Mutations in an antibody Fv designed against SecA

The target is a sequence from Rummeliibacillus preprotein translocase subunit SecA: MYTVHFLDGKDIVLSQLLRQLPKVGDDLRIKGRKGKVLEIIYNNEKSVNVNVHFEEKKKAPVVAVQFGKKKK

The starting Fv has these heavy and light variable domains: VH: QVQLVQSGAEVKKPGASVKVSCKASGYTFTDSSINWMRQAPGQGLEWMGWIVALLKITTYADKFQGRVTFTLDTSISTAYMELSRLRSDDTAVYYCARIFLIITPSGYELDIWGQGTLVTVSS VL: DVVMTQSPLSLPVTLGQPASISCRSSQSLVSIDGKSWLHWYLQKPGQSPQLLIYLASNRASGVPDRFSGSGSGTDFTLKISRVEAEDVGVYYCMQRLTLKPTFGQGTKLEIK

Modelled complex:
């Protein structure tokens, strides 16, 4: 059993006990966000941090506030 | 004999583009990201971004967004950095260096650097 | 972005004397496992940077034991117990707690 901390940058987004470690390149979904495993950092024999590359979500267009408003 | 070997020095005019190569040998290229740094004369090191060789995922430093592109050819273990719309203040030595994707308690990062590629941008 | 600040930026030292270089980060570099993700590099004149110290305090292979690193969190120190002529160059701290590494400004060590 491994303690696995899934990271978005420096932030833990999920921690789990897993029988198998994720592999670099694995696709995953955490709390509705799709991502890929980028880095696996061994803290010790039974604990790892996993850096995840999450897909960016598209945003509504942001109008520059030269006139004091964002749109939508 | 792990090494990163970069392409030779370049002289460019403002507005042109440059493409620097970085060839890996002595280790499995797809086990690492390739990070690009530059160093203007008399100045410090500046990170430009990285490409994860296995996944071809890129991250660019904000300063270079829209002007820099990282690519690679895994069949020859080579990464490329292309910088467009060159200005005189892009004159620098450009370096590649590696970070492994599986990181152990030894913690070595940016342990192997290329020899550097001088890019001179002048009228 | 994590900002790394070194001091001094210029360090003239008498040969055989100790030297000390400070590095401070704008946020803690401690990961979940208690390790500080701070590395030190030396760039000798005309050369590429070389790894000197990793994870705040561990010497890289082949680095003489007169080099030592200390500190945790936001404040870090590189010490050279007795400066030798081959130690001349620019010293950089670098953080890698985040996926985007950032460097300090560099400390130029010179023999006076």
């Amino acid at each position: 059993m491994y303690t696995v901390h899934f990271l978005d940058g420096k932030d833990i987004v999920l921690s789990q006990l897993l029988r198998q470690l994720p592999k670099v390149g694995d696709d995953l979904r955490i709390k509705g966000r799709k991502g890929k495993v980028l880095e696996i950092i061994y803290n010790n024999e039974k604990s790892v941090n996993v850096n995840v590359h999450f897909e960016e979500k598209k945003k509504a267009p942001v109008v520059a506030v030269q006139f004091g408003k964002k749109k939508k | 004999q792990v090494q990163l070997v970069q392409s030779g020095a370049e002289v460019k005019k403002p507005g042109a583009s440059v493409k620097v190569s970085c060839k890996a040998s002595g280790y499995t290229f797809t086990d690492s990201s390739i990070n690009w740094m530059r160093q203007a004369p008399g100045q410090g090191l500046e990170w430009m971004g990285w490409i994860v060789a296995l996944l071809k995922i890129t991250t660019y430093a904000d300063k270079f967004q829209g002007r820099v592109t990282f690519t690679l050819d895994t069949s020859i273990s080579t990464a490329y950095m292309e910088l467009s719309r060159l200005r005189s203040d892009d004159t620098a030595v450009y370096y590649c260096a590696r970070i492994f994707l599986i990181i152990t308690p030894s913690g070595y990062e940016l342990d192997i650097w290329g020899q550097g590629t001088l890019v001179t941008v002048s009228s | 972005d994590v900002v790394m600040t070194q001091s001094p930026l210029s360090l003239p030292v008498t040969l055989g004397q100790p030297a000390s270089i400070s590095c401070r980060s704008s946020q803690s570099l401690v990961s979940i496992d208690g390790k500080s993700w701070l590395h030190w590099y030396l760039q000798k004149p005309g050369q590429s940077p070389q790894l000197l110290i990793y994870l705040a305090s561990n010497r890289a292979s082949g680095v003489p034991d007169r080099f030592s690193g200390s500190g945790s969190g936001t404040d870090f120190t590189l010490k050279i117990s007795r400066v030798e002529a081959e130690d001349v160059g620019v010293y950089y701290c670098m953080q890698r707690l985040t996926l985007k590494p950032t460097f300090g400004q560099g400390t130029k060590l010179e023999i006076k």

Binder residues carry the prefix H: (heavy) or L: (light) and are numbered sequentially along each chain. Residues without a prefix, such as H5 and L38, belong to the target.

The site centers on the target strand running from K36 to N44. CDR-H3 pairs with its backbone at I40 and Y42, CDR-H2 lies by V24, L38 and H53, and the light chain reaches H5, I12, E39 and N43. Every structure and outcome here is a computed prediction, untested by experiment. Each step mutates the incumbent, meaning the best design so far.

1. H:L101M/L:I32H changes a CDR-H3 leucine that packs on V24 and pairs with the I40 backbone, and a CDR-L1 isoleucine resting on H5 and I12. Is this variant predicted to outperform the starting design? No, it falls far short. It has no reliable placement on the target, so its contacts are unknown. A more flexible methionine or a more polar histidine could each spoil a close hydrophobic fit.

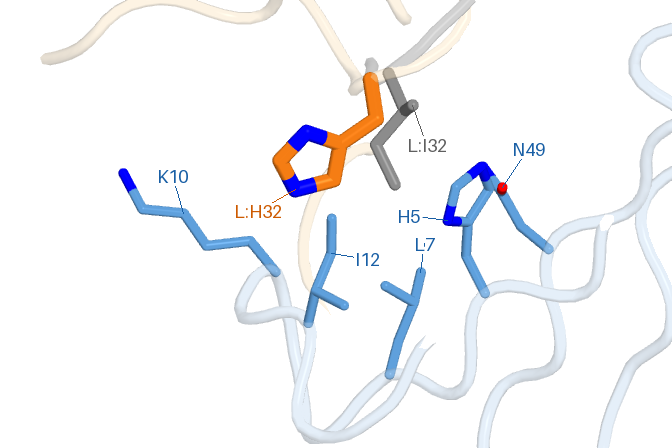
L:I32H is laid onto the earlier pose near H5, I12 and N49, with the old side chain gray, the new one orange and target residues blue. Each close-up shows one of several predicted models, with close polar atoms joined by dashes; the text counts only contacts that most of the models share.

2. L:D33E/L:L99Y lengthens a CDR-L1 aspartate touching N43 and enlarges a CDR-L3 leucine touching N51. Is predicted binding stronger or weaker? Weaker. L:E33 keeps N43 and adds hydrogen bonds to H5 and S47, but L:Y99 makes no lasting contact, and H:E109 comes close to the like-charged E39. The lost packing and added repulsion probably outweigh the new bonds.

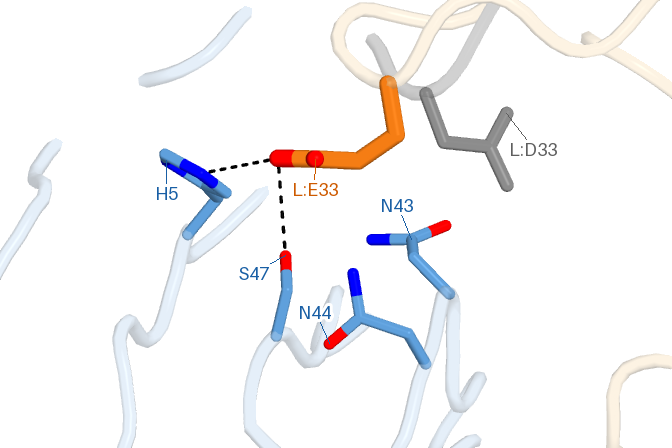
L:D33E is shown with H5, N43, N44 and S47.

3. H:I103D replaces a CDR-H3 isoleucine that lies against I41 while its backbone hydrogen-bonds to I40 and Y42. Would the variant be preferred over the incumbent? No, the incumbent is expected to bind far better. No dependable binding geometry emerges. A charge beside I41 is probably costly to bury, and may unsettle the backbone pairing too.

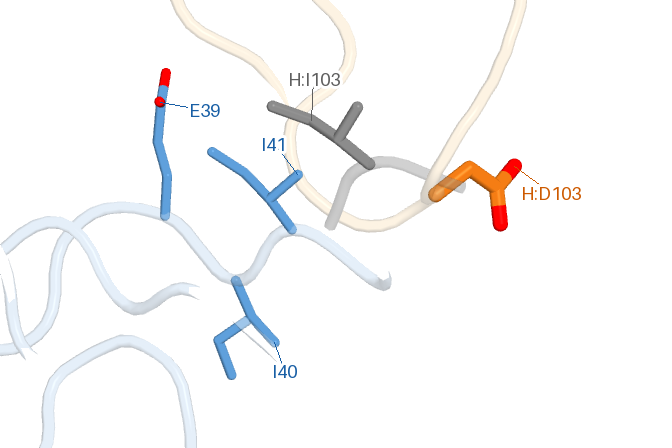
H:I103D is superimposed on the earlier pose beside E39, I40 and I41.

4. H:I99A trims a CDR-H3 isoleucine that only grazes E39. Is it fair to say that modelled binding improves? No, it is far worse, and the complex is no longer placed with confidence. So faint a contact does not explain the loss. The isoleucine's bulk may instead support the shape of the loop.

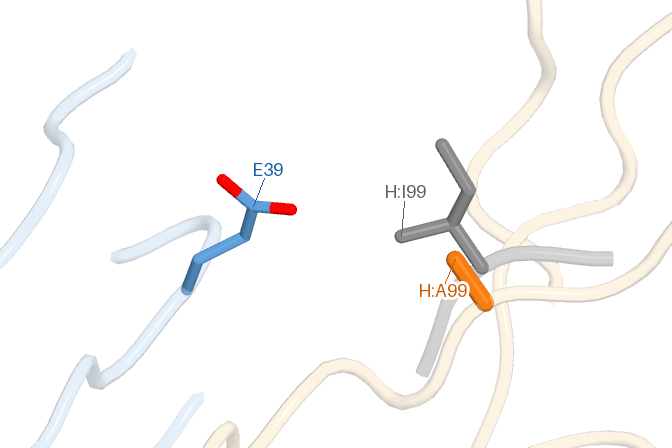
H:I99A is shown beside E39.

5. H:F100P/L:W37R replaces a CDR-H3 phenylalanine that brushes E39 and a framework tryptophan lying on I41. Does computed binding come out stronger or weaker? Stronger, and both mutations pass into the new incumbent. H:P100 still brushes E39 and L:R37 still lies on I41, so the contacts leave the gain unexplained. Proline may stiffen the loop in a useful shape, but neither mutation is tested alone.

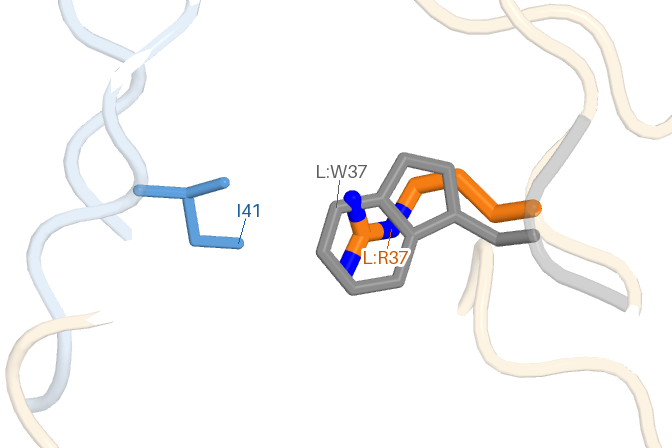
L:W37R is shown beside I41.

6. H:V52N puts an amide in place of a CDR-H2 valine that packs against L38. Would this be the preferred design for engaging the target? Yes, it is predicted to bind better and becomes the incumbent. H:N52 hydrogen-bonds to the L38 backbone, while H:L55 gains contact with L38, H:P105 with N44 and L:T98 with G9. A small polar side chain probably suits this spot because it can satisfy an exposed backbone group.

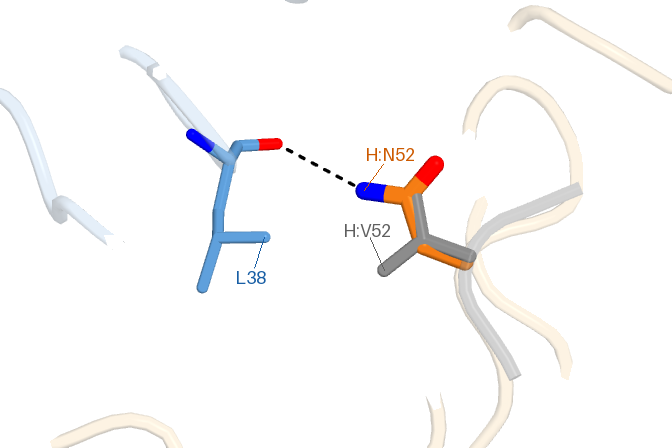
H:V52N is shown beside L38.

7. L:R37K/L:L99D alters the arginine on I41 and the leucine that now touches both E39 and N51. Is the variant expected to outperform the incumbent? No, it does far worse. The binder shifts, L:K37 hardly reaches I41, and L:D99 holds no steady contact. The H:P105 contact with N44 and a hydrogen bond from L:S31 to N49 also disappear. Repulsion between the aspartate and E39 may compound the poorer cover of I41.

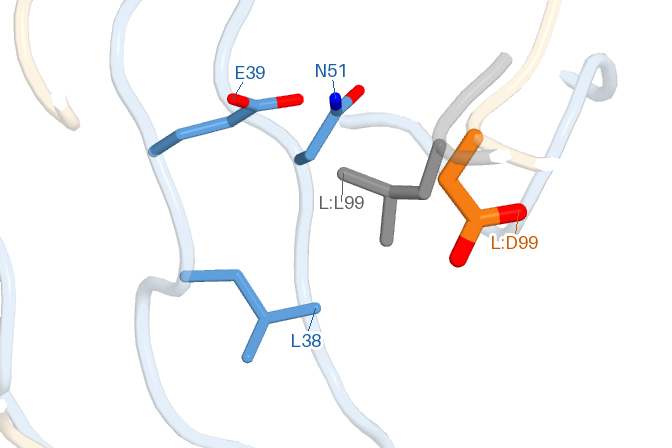
L:L99D is shown with L38, E39 and N51.

8. H:I57P/L:I32G replaces two isoleucines, one in CDR-H2 against L38 and H53, the other against H5 and I12. Should we expect stronger or weaker binding? Far weaker, by prediction, with no trustworthy pose to inspect. Glycine removes a side chain and proline restricts the backbone, so two hydrophobic patches may be disrupted at once.

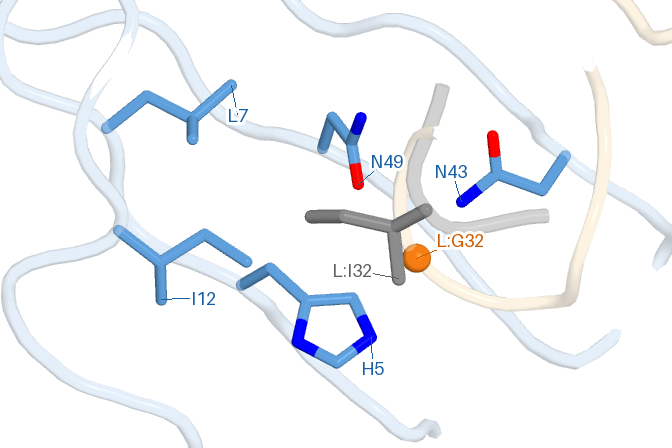
L:I32G is shown with H5, L7, I12, N43 and N49.

9. L:R37Y/L:L97D changes the arginine on I41 and a CDR-L3 leucine with no regular target partner. Would this variant be chosen over the incumbent? No, modelled binding is far better in the incumbent. L:Y37 still covers I41, L:D97 forms a salt bridge with K10, and L:S28, L:K35 and L:L99 gain contacts. However, L:T98 leaves G9 and K10, and H:P105 leaves N44. The rearrangement may be costly, though the contacts do not account for so large a drop.

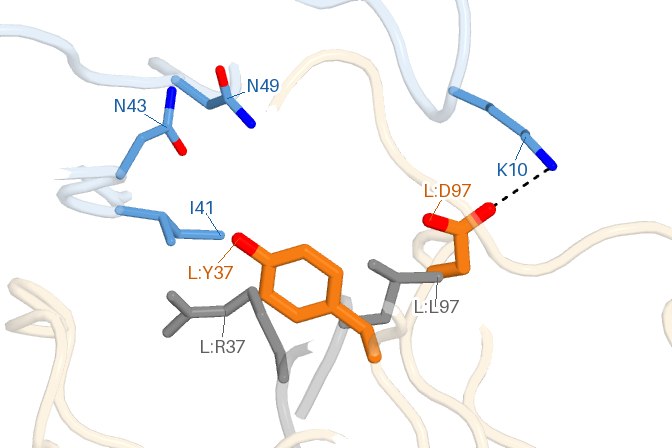
L:R37Y/L:L97D is shown with K10, I41, N43 and N49.

10. L:I32L/L:T98D swaps the isoleucine on H5 and I12 for its isomer and changes the CDR-L3 threonine on G9 and K10. Does it surpass the incumbent in predicted binding? No, the two are on par, and the incumbent stays. Both new residues keep the old partners, although L:S31 loses its bond to N49. Leucine seems to offer much the same hydrophobic surface as isoleucine.

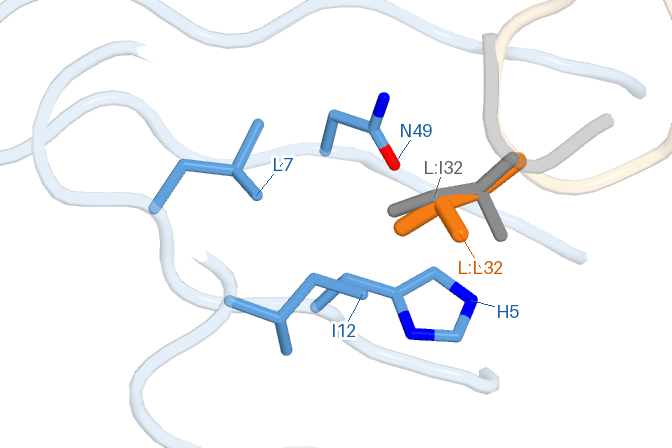
L:I32L is shown with H5, L7, I12 and N49.

11. H:L54A/L:L99K replaces a CDR-H2 leucine on V24 and the leucine on E39 and N51. Is modelled binding stronger or weaker? Weaker. H:A54 scarcely reaches V24, and L:K99 settles on L38 without forming a salt bridge to E39. L:L97 gains K10, but L:R37 comes off I41. Thinner packing on V24 and I41 is a plausible cause.

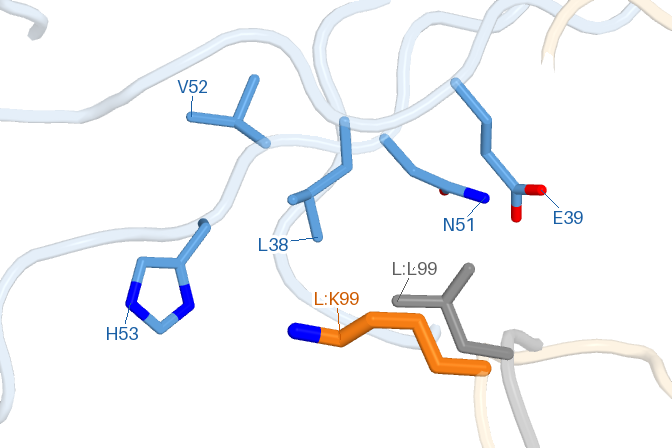
L:L99K is shown with L38, E39, N51 and H53.

12. H:N52W puts a large aromatic group where asparagine bonds to the L38 backbone. Would the tryptophan be preferred? No, the incumbent is computed to bind far better. H:W52 lies on L38 and E39, but the hydrogen bond is gone, H:L55 and H:I57 lose L38, and H:P105 loses N44. H:E109 also nears E39, acid against acid. The bulky ring probably crowds its neighbors off the target.

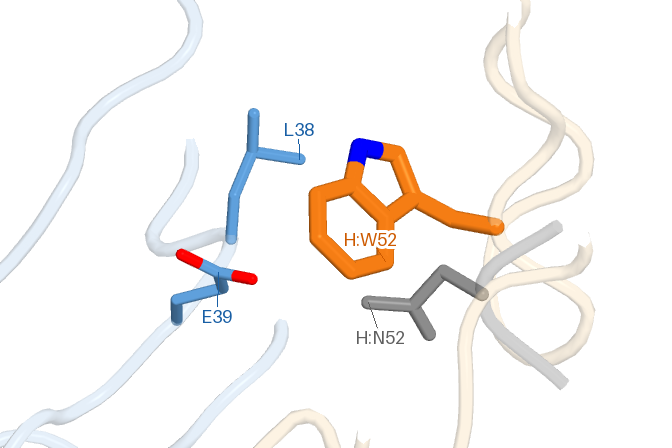
H:N52W is shown with L38 and E39.

13. H:L101I/L:R96Y changes the leucine that touches V24 and pairs with I40, along with the CDR-L3 arginine salt-bridged to E39. Can it be said to beat the incumbent? No, predicted binding is far poorer, and the binder's position becomes uncertain. Tyrosine cannot supply the charge that complements E39, and isoleucine branches closer to the paired backbone. Either could be responsible.

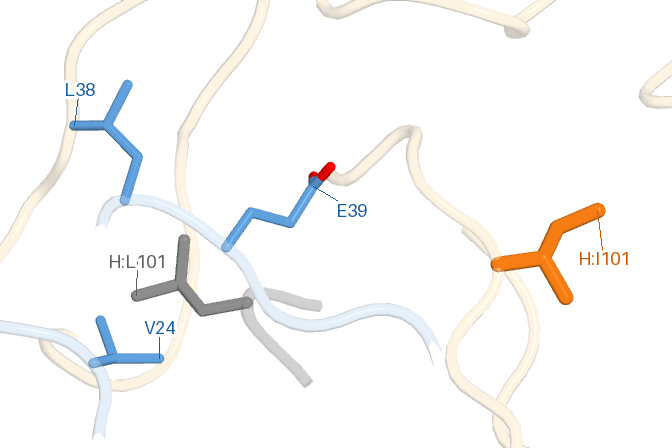
H:L101I is overlaid on the earlier pose with V24, L38 and E39.

14. L:K35R keeps the charge of a CDR-L1 lysine that just skims N43. Is computed binding stronger or weaker? Neither; it is about equal, and the mutation is not kept. L:R35 gains a hydrogen bond to the Y42 backbone. That bond may only repay the cost of shedding water and immobilizing a long side chain.

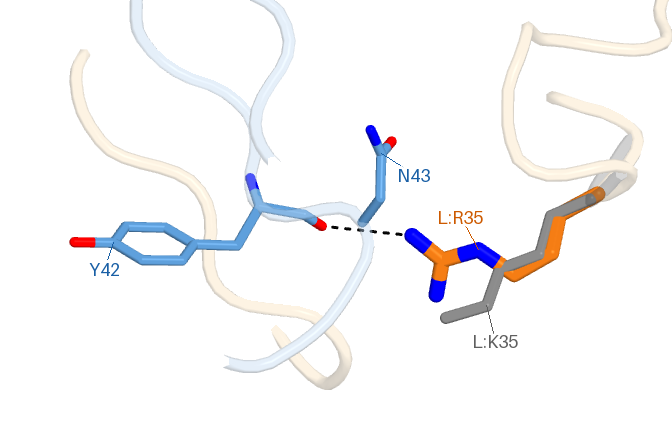
L:K35R is shown with Y42 and N43.

15. H:I103T/L:S31D changes the isoleucine that covers I41 and pairs with I40 and Y42, plus the CDR-L1 serine bonded to N49. Would this variant be favored? No, it is predicted to bind far less well. H:T103 keeps the backbone bonds, but it and L:R37 both lose I41. L:D31 only brushes N43 and N49, and H:P105 leaves N44. Together with step 3, this suggests that the pairing needs hydrophobic packing beside it, though the aspartate may share the blame.

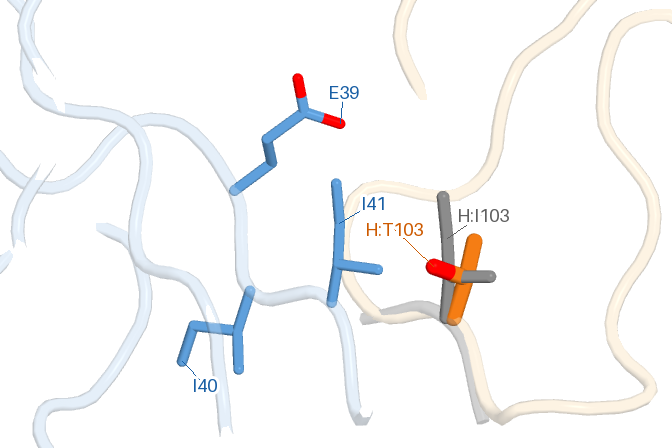
H:I103T is shown with E39, I40 and I41.

16. H:I102V shortens a CDR-H3 isoleucine that touches V24 and Y42. Is it expected to outperform the incumbent? No, the two are roughly level, so isoleucine stays. H:V102 retains Y42 and gives up V24. That contact seems dispensable, perhaps because H:L54 and H:L101 also cover V24.

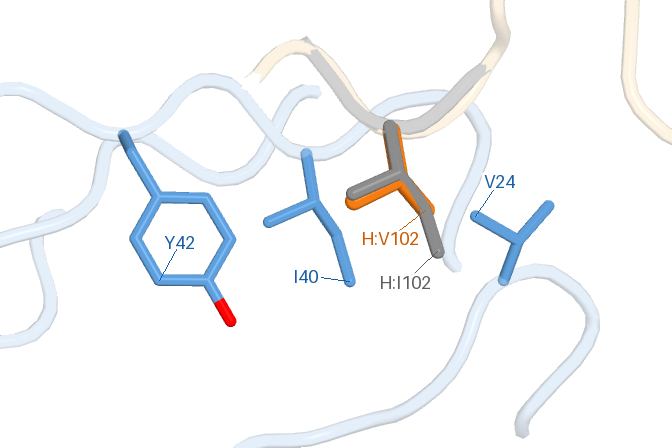
H:I102V is shown with V24, I40 and Y42.

17. H:L55V/L:D33E shortens a CDR-H2 leucine spanning G25, K36 and L38, and lengthens the aspartate on N43. Is predicted binding stronger or weaker? Stronger, and this variant becomes the incumbent. H:V55 keeps only K36, while L:E33 packs on H5 and N43 and hydrogen-bonds to H5 and S47. H:P105 loses N44 and L:S31 its bond to N49. Glutamate's longer reach may bring a benefit that L:L99Y masks in step 2, but the valine could also contribute.

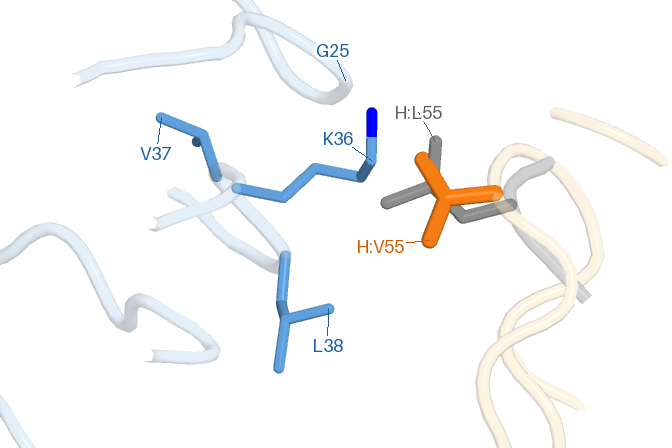
H:L55V is shown with G25, K36, V37 and L38.

18. H:W50Y/H:I99R replaces a CDR-H2 tryptophan now resting on L38 and the isoleucine that grazes E39. Would it be preferred over the incumbent? No, the incumbent is modelled as the better binder. H:R99 forms a salt bridge with E39, but L:R96 loses its own. H:Y50 hardly meets L38, and L:R37 trades I41 for a hydrogen bond to N43. One salt bridge appears merely to replace another while packing suffers.

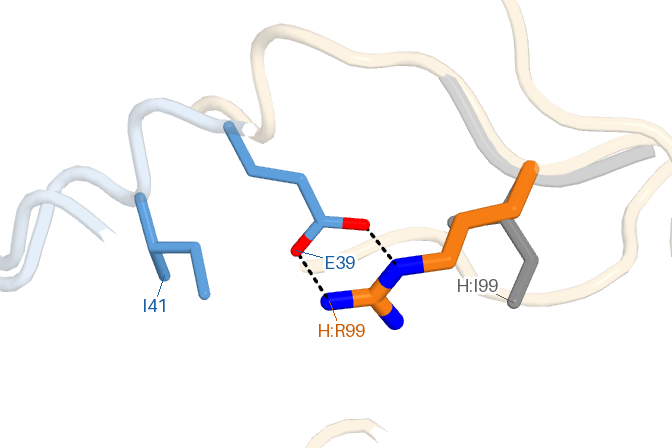
H:I99R is shown with E39 and I41.

The highest-ranked design is that of step 17, which carries H:V52N/H:L55V/H:F100P/L:D33E/L:W37R and is predicted to bind far better than the start, with a confidently modelled interface.

Its sequence is: VH: QVQLVQSGAEVKKPGASVKVSCKASGYTFTDSSINWMRQAPGQGLEWMGWINALVKITTYADKFQGRVTFTLDTSISTAYMELSRLRSDDTAVYYCARIPLIITPSGYELDIWGQGTLVTVSS VL: DVVMTQSPLSLPVTLGQPASISCRSSQSLVSIEGKSRLHWYLQKPGQSPQLLIYLASNRASGVPDRFSGSGSGTDFTLKISRVEAEDVGVYYCMQRLTLKPTFGQGTKLEIK

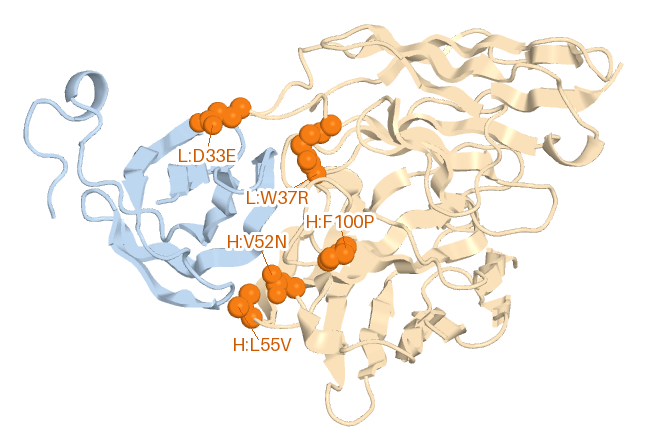
The whole final complex has the target in pale blue, the binder in pale orange and the side chains that differ from the start as orange spheres.

What does this target want from a binder? The predictions favor a CDR-H3 that pairs with the backbone of I40 and Y42 and carries aliphatic side chains: H:L101 on V24, isoleucine or valine at H:102 on Y42, and H:I103 on I41. They also favor keeping H:I99, despite its slight contact. Around L38, they prefer a small hydrogen-bonding asparagine at H:52 among hydrophobic neighbors, with H:W50 and H:I57 on L38 and H:L54 on V24.

On the light chain, where the evidence comes mostly from paired mutations, the favored designs have isoleucine or leucine at L:32 against H5 and I12, L:R96 opposite E39, and L:L99 on E39 and N51. L:E33, which reaches H5 and S47, is favored together with H:V55, as is L:R37 with H:P100.

The predictions argue against polar residues at H:103, a large ring at H:52, alanine at H:99, acidic groups near E39 and changes that uncover I41. They give no reward to an added hydrogen bond or salt bridge unless the surrounding packing largely survives.